The target is a minor capsid protein from Companilactobacillus, or possibly one domain of it. Its site is a set of strands and adjoining loops, where lysines and arginines lie among aromatic, aliphatic and small polar side chains.

Target sequence: MASRSLDLDERVANFINDHLDLPAELVMGEPSMHGSSVAYVMRPLQKYKVYFDGRKKRTFSFDIQAKCPFWLDAINILNAINELMENAKSFQLKSNNGSFQFTRAEMTHSPSFAANVTDNLDVVTGNSAGDNVFAIYIASFEVTAIITK

Starting minibinder, 75 residues: SSKEYIEALKIKLELLRKAAGDDPELAEKARELKEDIYDAEALLDSIAYYEKNGETKEAKVNREFLQVILAYNLQ

Backbone model:
């Protein structure tokens, strides 16, 4: 049997995008350089447990970065993602290729301020325009799944 | 039944916590058991959903995982 690629990150991203009205579609990687954005950033630390039959239960860590012109919107997005994820049922996060069985998710670090950034810099004055100032907030999450391969 | 086995694991968890005191190895085992109990209950919910909706393959896969978790922790 050929092994299947683990599609957990893709399914988590799709699940969030399907259930929430975000200011921009959640993307893997860094926030967009322009406008509001929501980014899913993988963290390298994972832990796992191996059962007697060789199956693994793995816990994956990731951050969500929300970039918004109004800081409270960024916090509200992250809290909405937490509400969605902590209430997610295994059958709502079904793998498209049978590579995992989701069991749970939780927020491991509450929304916290990361940075203020600008989309544009006025090269004449060096000042950013007020409309282009965005707040970035970050929350951390863990997702646990049984790996079927 | 799987619900009865899960209740037995909850009893085992309480005994393990009581025995752990300040032993970090036993405390870690208690934490791992607690996580497996939570995951077992999540799998029961998933099995109930799949059986209600006629998704017998998915229910079977989840039931197999549940039995693996239970066997691991009941030894």
């Amino acid at each position: 049997m050929a092994s299947r690629s683990l599609d957990l990150d893709e399914r988590v991203a799709n699940f969030i995008n399907d259930h929430l009205d975000l200011p921009a579609e959640l993307v893997m990687g860094e926030p967009s350089m322009h406008g509001s954005s929501v980014a899913y950033v993988m963290r390298p630390l994972q832990k796992y447990k191996v059962y007697f039959d060789g199956r693994k239960k793995r816990t994956f860590s990731f951050d969500i970065q929300a970039k918004c012109p109004f800081w409270l919107d960024a916090i509200n997005i992250l809290n909405a993602i937490n509400e969605l994820m902590e209430n997610a049922k295994s059958f709502q996060l079904k793998s498209n290729n049978g590579s995992f069985q989701f069991t749970r998710a939780e927020m491991t670090h509450s929304p916290s301020f990361a940075a203020n950034v600008t989309d544009n810099l006025d090269v004449v004055t060096g000042n950013s325009a007020g409309d282009n100032v965005f707040a970035i907030y970050i929350a951390s999450f863990e997702v646990t799944a049984i790996i079927t391969k | 039944s799987s619900k009865e086995y899960i209740e037995a694991l909850k009893i085992k968890l309480e005994l393990l916590r009581k025995a752990a005191g300040d032993d970090p190895e036993l405390a870690e085992k208690a934490r791992e058991l607690k996580e497996d109990i939570y995951d077992a209950e999540a799998l029961l919910d998933s099995i109930a959903y799949y059986e209600k909706n006629g998704e017998t393959k998915e229910a079977k896969v989840n039931r197999e995982f549940l039995q693996v978790i239970l066997a691991y922790n009941l030894q």

The binder meets the site mainly through its second and third helices. On helix 2, E35, D36 and D39 face the target's basic group of K49, K57 and R104, while Y49 and Y50 rest on target F91. On helix 3, F65 lies against target I146 and its neighbours, and V68, I69 and Y72 gather around target Y51.

All structures and effects described here come from computation, not from experiment. Each variant is built on the best design so far, the incumbent, and its mutations are carried forward only if it improves on that design.

## Variant 1: S46→I + V68→I

Following S46→I + V68→I, the complex shows impaired predicted binding. On helix 2, S46 only grazes the target, whereas I46 sits against target K89 and F91. I68 keeps the valine's partners, target Y51 and D53. Elsewhere, binder D39 loses its hold on target T103, suggesting that the added bulk shifts helix 2.

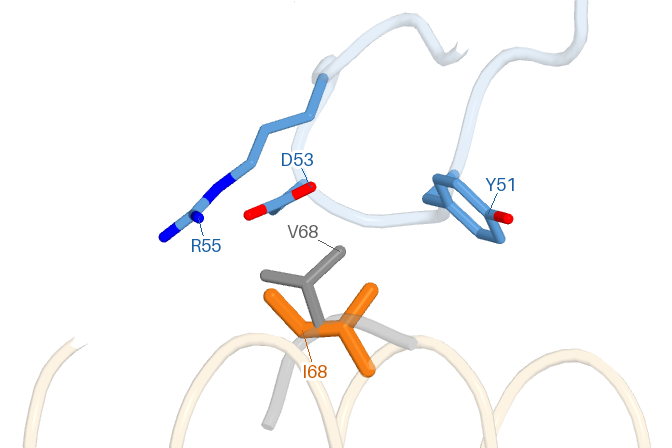
V68→I beside target Y51, D53 and R55, with the old side chain in gray, the new one in orange and target residues in blue. These views use one predicted model apiece and draw its polar contacts as dashes; the discussion ignores those that don't recur across predictions.

## Variant 2: D36→Y + D39→Q

Modelled binding after D36→Y + D39→Q deteriorates. The aspartates together form salt bridges to target K49, K57 and R104. Y36 offers a hydrogen bond to K49, and Q39 keeps one to target T103 while reaching I146, but these neutral contacts apparently cannot replace the charge pairing.

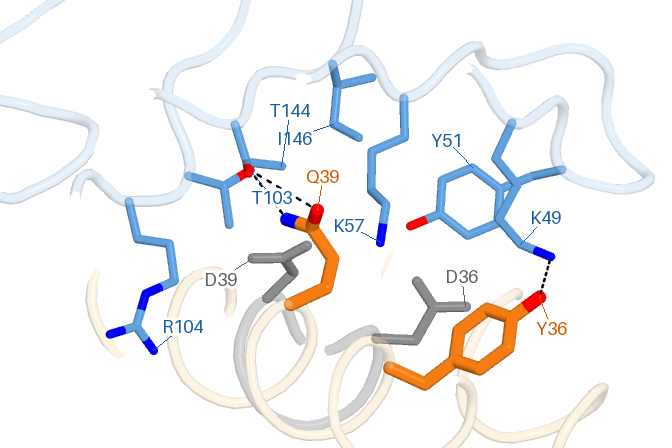
D36→Y + D39→Q among target K49, Y51, K57, T103 and R104.

## Variant 3: Y72→K

For Y72→K, predicted binding is lower. The tyrosine, near the end of helix 3, lies against target K49, Y51 and F52. Lysine gives up that packing and brings a positive charge close to K49, and both changes probably contribute.

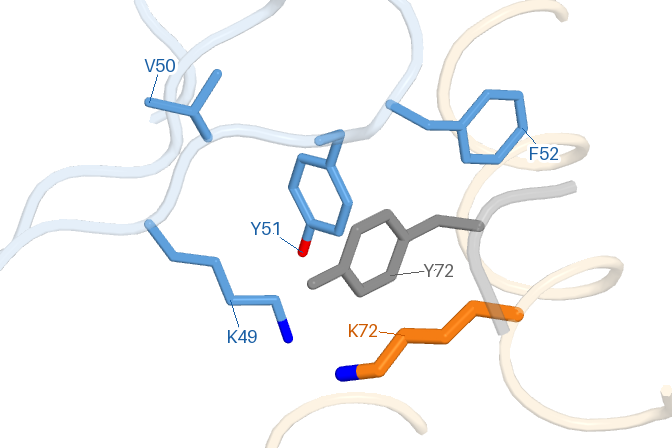
Y72→K with target K49, Y51 and F52.

## Variant 4: N73→D

N73→D registers as essentially no predicted change from the incumbent and is not kept. N73, on helix 3, has no lasting contact with the target, and the aspartate only brushes target K49. An extra acid seems to earn little without a partner in good reach.

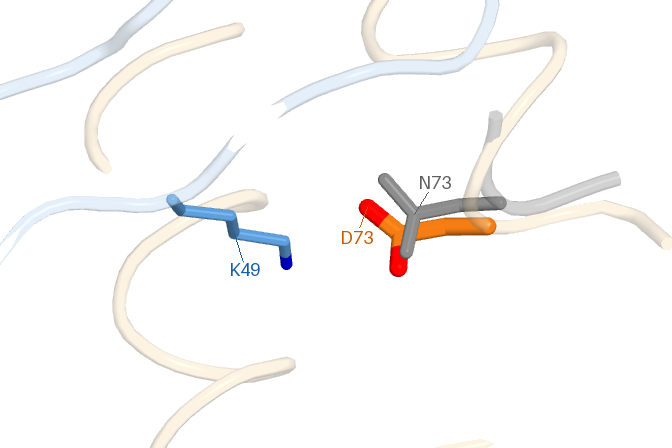
N73→D with target K49.

## Variant 5: D36→N + Y72→I

D36→N + Y72→I leaves the design a weaker binder in the model. N36 hydrogen-bonds to target K57 but forfeits the salt bridges to K49 and K57 and the contact with Y51. I72 touches target Y51 alone, where the ring also spans K49 and F52. Either loss could account for the result.

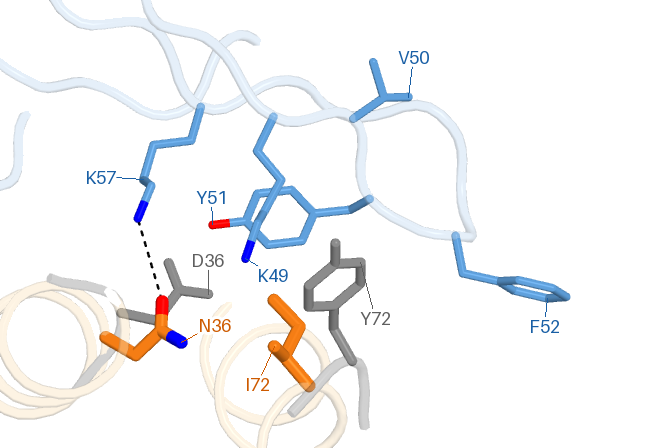
D36→N + Y72→I near target K49, Y51, F52 and K57.

## Variant 6: I69→Y

Following I69→Y, computed binding is impaired. Both side chains rest on target Y51 from helix 3, and binder A42 even gains a contact with target T103. The contacts do not explain the decline.

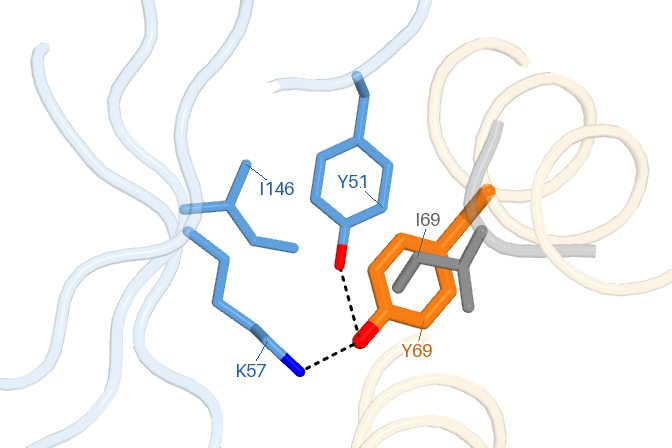
I69→Y with target Y51, K57 and I146.

## Variant 7: Y38→F + D39→Y

Binding after Y38→F + D39→Y is predicted to deteriorate. On helix 2, F38 leans on target R104 as the tyrosine does. Y39 covers target T103 and I146 but lacks the aspartate's salt bridges and hydrogen bond, and binder E35 switches from target R104 to K57. The missing acid is the likelier cause, though the pair does not isolate it.

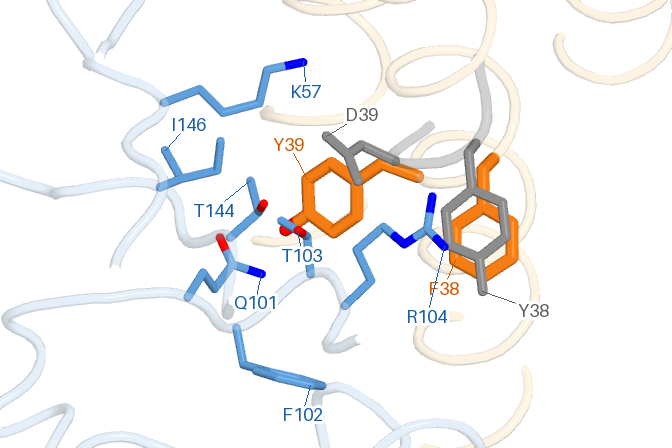
Y38→F + D39→Y among target K57, T103, R104 and I146.

## Variant 8: E35→L + D36→E

For E35→L + D36→E, predicted binding is higher, and this variant becomes the incumbent. L35 gives up a salt bridge but stays against target R104, whose long side chain offers some nonpolar surface. E36 retains the salt bridges to target K49 and K57 and the hydrogen bond to Y51, and now also packs against K49. The longer acid may fit better, but the credit belongs to the pair.

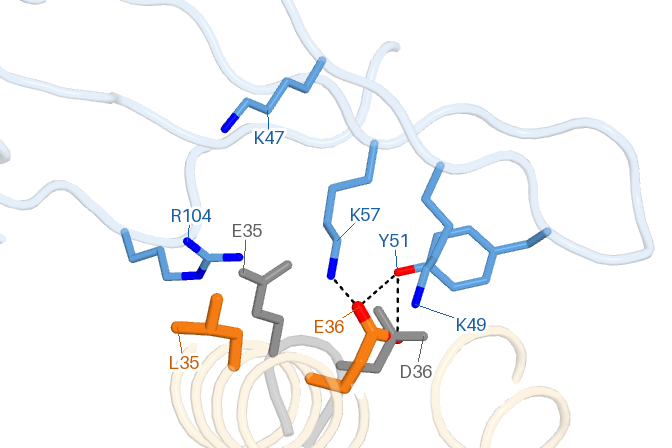
E35→L + D36→E with target K49, Y51, K57 and R104.

## Variant 9: F65→M

F65→M is a predicted improvement on the incumbent and is carried forward. Methionine meets the same target residues as the ring, R55, Q101 and I146, and binder I69 now reaches I146 too. A slimmer, flexible side chain may let helix 3 settle more closely on the strands.

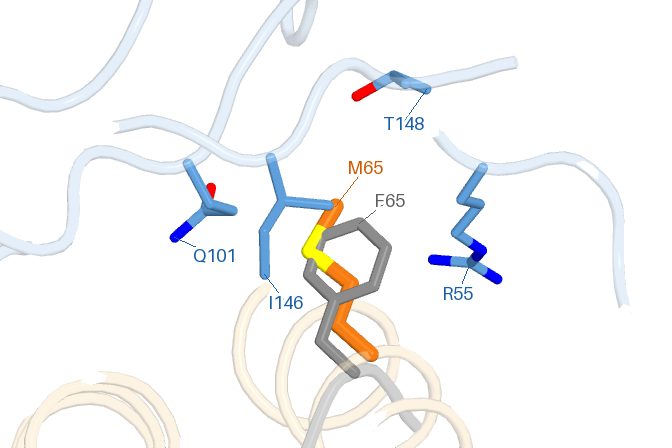
F65→M among target R55, Q101, I146 and T148.

## Variant 10: D39→T + N62→Y

D39→T + N62→Y leaves what is expected to be a far weaker binder. T39 touches target K57 and T103, but the salt bridges to K57 and R104 and the hydrogen bond to T103 disappear. On helix 3, Y62 keeps the asparagine's hydrogen bond to target Q101 and adds one to S90. The lost charge is a plausible cause, although the tyrosine's bulk may also cost something.

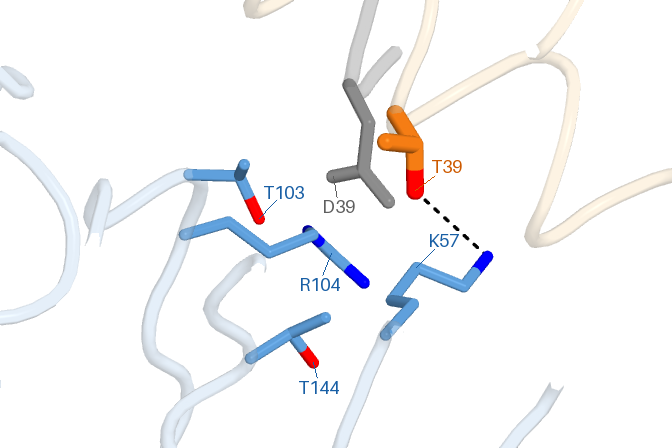
D39→T with target K57, T103 and R104.

## Variant 11: D39→N

Following D39→N, the complex shows severely impaired predicted binding. The binder can no longer be placed reliably, so there are no new contacts to read. Asparagine is nearly the size of aspartate but neutral, which points to the charge between target K57 and R104 as what this position supplies.

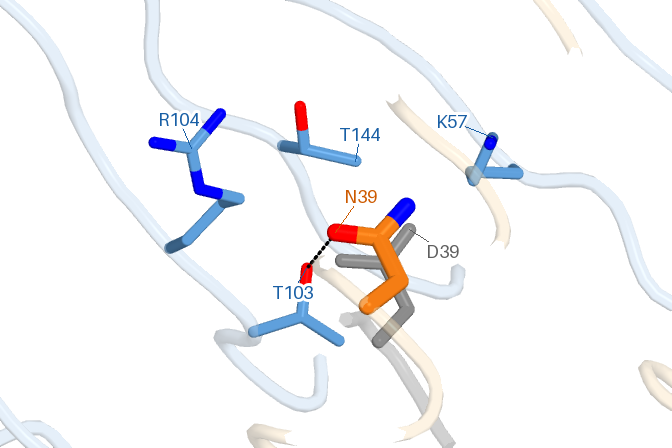
D39→N with target K57, T103 and R104.

## Variant 12: L35→E + Y72→V

Computed binding after L35→E + Y72→V deteriorates. E35 restores the salt bridge to target R104. V72 reaches only target F52, letting go of K49 and Y51, and binder I69 comes off target I146. The result fits the earlier losses of this ring, though the reversion at 35 may share the blame.

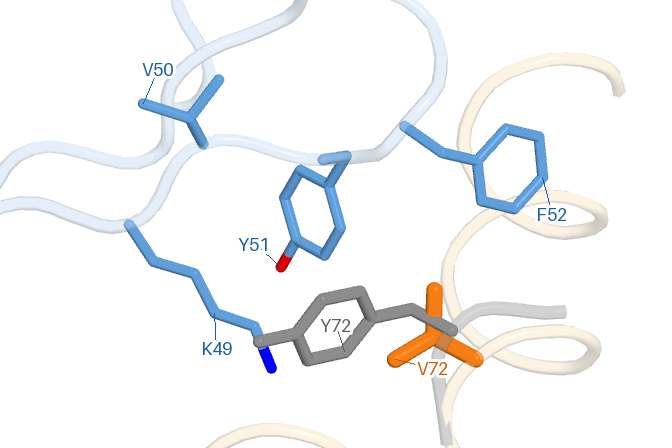
Y72→V beside target K49, Y51 and F52.

## Variant 13: A42→Y + Y72→W

For A42→Y + Y72→W, predicted binding is much lower, and no dependable binding arrangement emerges. In the incumbent, the small A42 of helix 2 sits against target T103, and Y72 spans target K49, Y51 and F52. Enlarging either could crowd the interface, but there are no reliable contacts to confirm this.

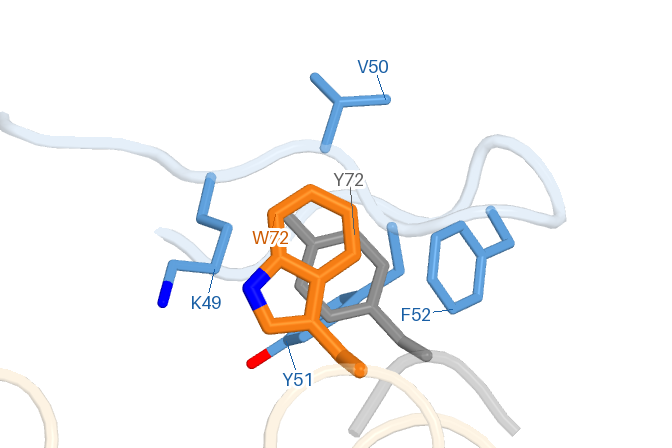
Y72→W beside target K49, Y51 and F52.

## Variant 14: M65→Q

M65→Q comes out about level with the incumbent in predicted binding, so methionine stays. Glutamine still lies on target Q101 and I146, and binder V68 picks up the contact it drops with target R55. A flexible chain of similar length seems adequate in this setting.

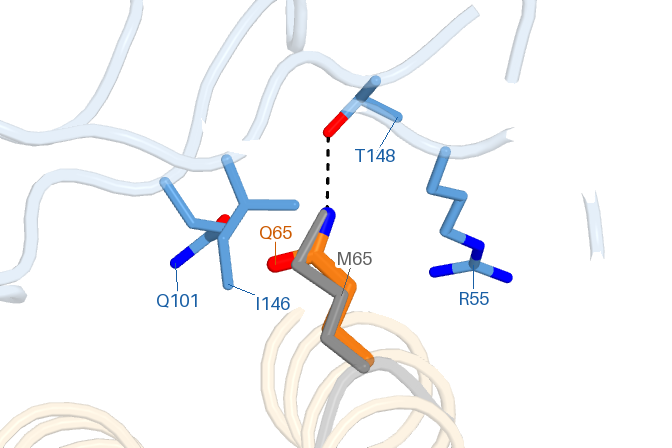
M65→Q among target R55, Q101 and I146.

## Variant 15: D45→E + V68→A

D45→E + V68→A leaves the design a stronger predicted binder, and both mutations are kept. On helix 2, D45 has no stable partner, while the longer E45 forms a salt bridge with target K89 and rests against K89 and F91. A68 keeps target Y51 and releases D53. Hydrogen bonds also appear from the binder's A42 backbone to target S90, and from binder Y50 to target Q101. Longer reach, reduced bulk or both may seat the helices better.

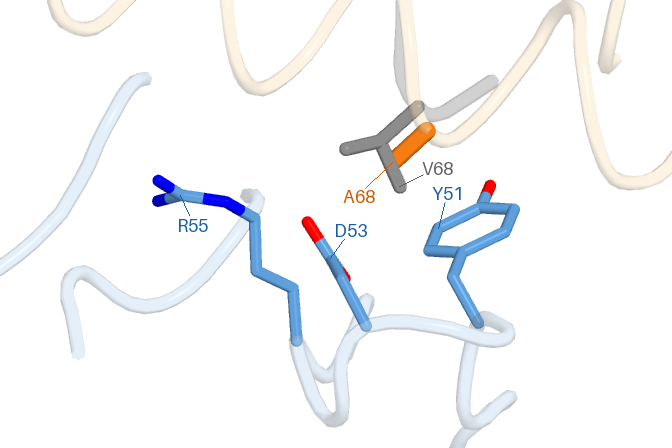
V68→A with target Y51, D53 and R55.

## Variant 16: E55→S + E64→R

Following E55→S + E64→R, modelled binding is impaired. S55, in the loop between helices 2 and 3, loses the salt bridge to target K94. On helix 3, R64 loses the one to target R55 and only skims D53 and R55. Hydrogen bonds to target S90 and Q101 also go, so these outlying charge pairs may help position the binder.

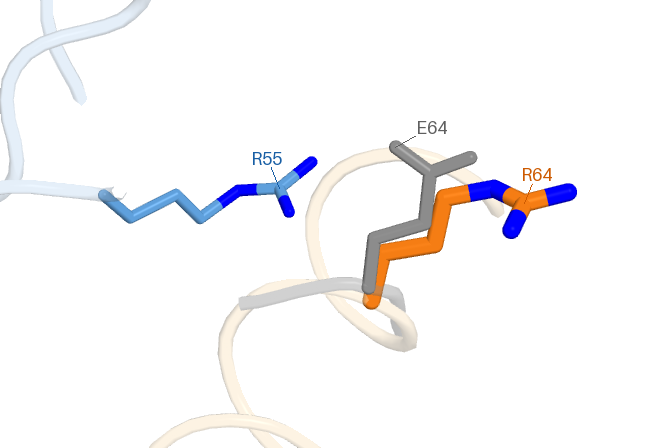
E64→R with target R55.

## Variant 17: D39→I + S46→N

Predicted binding after D39→I + S46→N deteriorates sharply. I39 touches target T103 but can neither hydrogen-bond to it nor pair with K57 and R104. N46 keeps the hydrogen bond that serine now makes to target S90, but loses the one to the F91 backbone. Removing the acid may be enough to explain the drop, given variant 11.

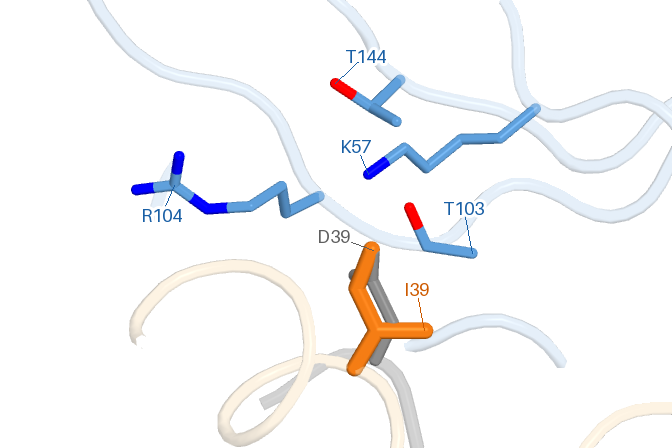
D39→I with target K57, T103 and R104.

## Variant 18: E64→R + M65→Q

For E64→R + M65→Q, computed binding is far lower. R64 replaces a salt bridge with a like charge next to target R55. Q65 hydrogen-bonds to R55 but packs only against target I146, and binder D39 loses its hydrogen bond to target T103. Repulsion is the leading suspect, since M65→Q alone makes little difference, though that test uses an earlier incumbent.

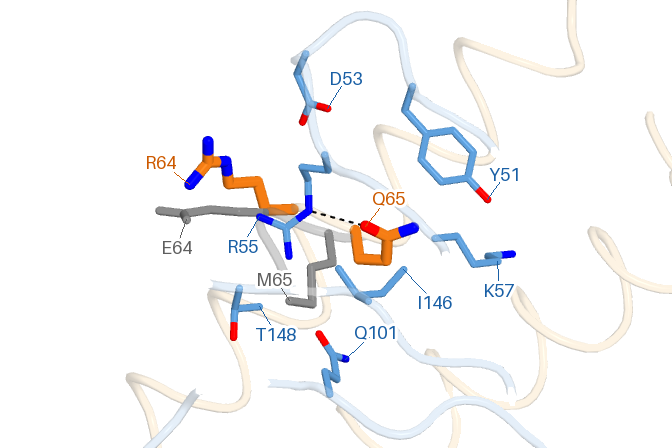
E64→R + M65→Q among target D53, R55, Q101 and I146.

## The resulting design

The best design is variant 15, which carries E35→L + D36→E + D45→E + F65→M + V68→A. It is predicted to bind far better than the start, with a confidently modelled interface.

Final sequence: SSKEYIEALKIKLELLRKAAGDDPELAEKARELKLEIYDAEALLESIAYYEKNGETKEAKVNREMLQAILAYNLQ

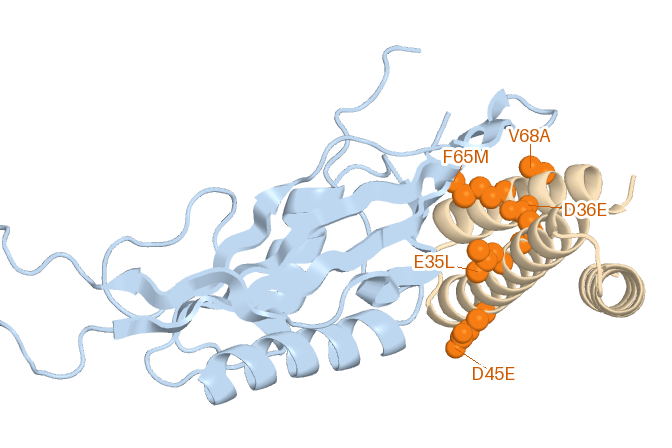
The whole final complex, with the target in pale blue, the binder in pale orange and side chains that differ from the start as orange spheres.

## What the target wants

The predictions favor acids placed within reach of the target's basic residues. The clearest case is binder D39, which bridges target K57 and R104 and hydrogen-bonds to T103. Every variant that replaces it does worse, even with asparagine alone. Glutamate is favored at 36, facing target K49 and K57, and at 45, facing target K89, though these gains come together with L35 and A68 respectively. Binder E55 and E64 appear worth keeping opposite target K94 and R55.

Around target Y51, the predictions favor tyrosine at binder position 72, isoleucine over tyrosine at 69, and probably a small residue at 68. Against target I146, position 65 does better with flexible methionine than with phenylalanine, and glutamine on its own is comparable to methionine.

The changes to avoid are neutral residues at 36 or 39 and positive charge at 64 or 72. Extra bulk at 42 or 46 is also suspect, on the evidence of paired mutations only. New packing does not rescue predicted binding in any variant that gives up the acid at 39.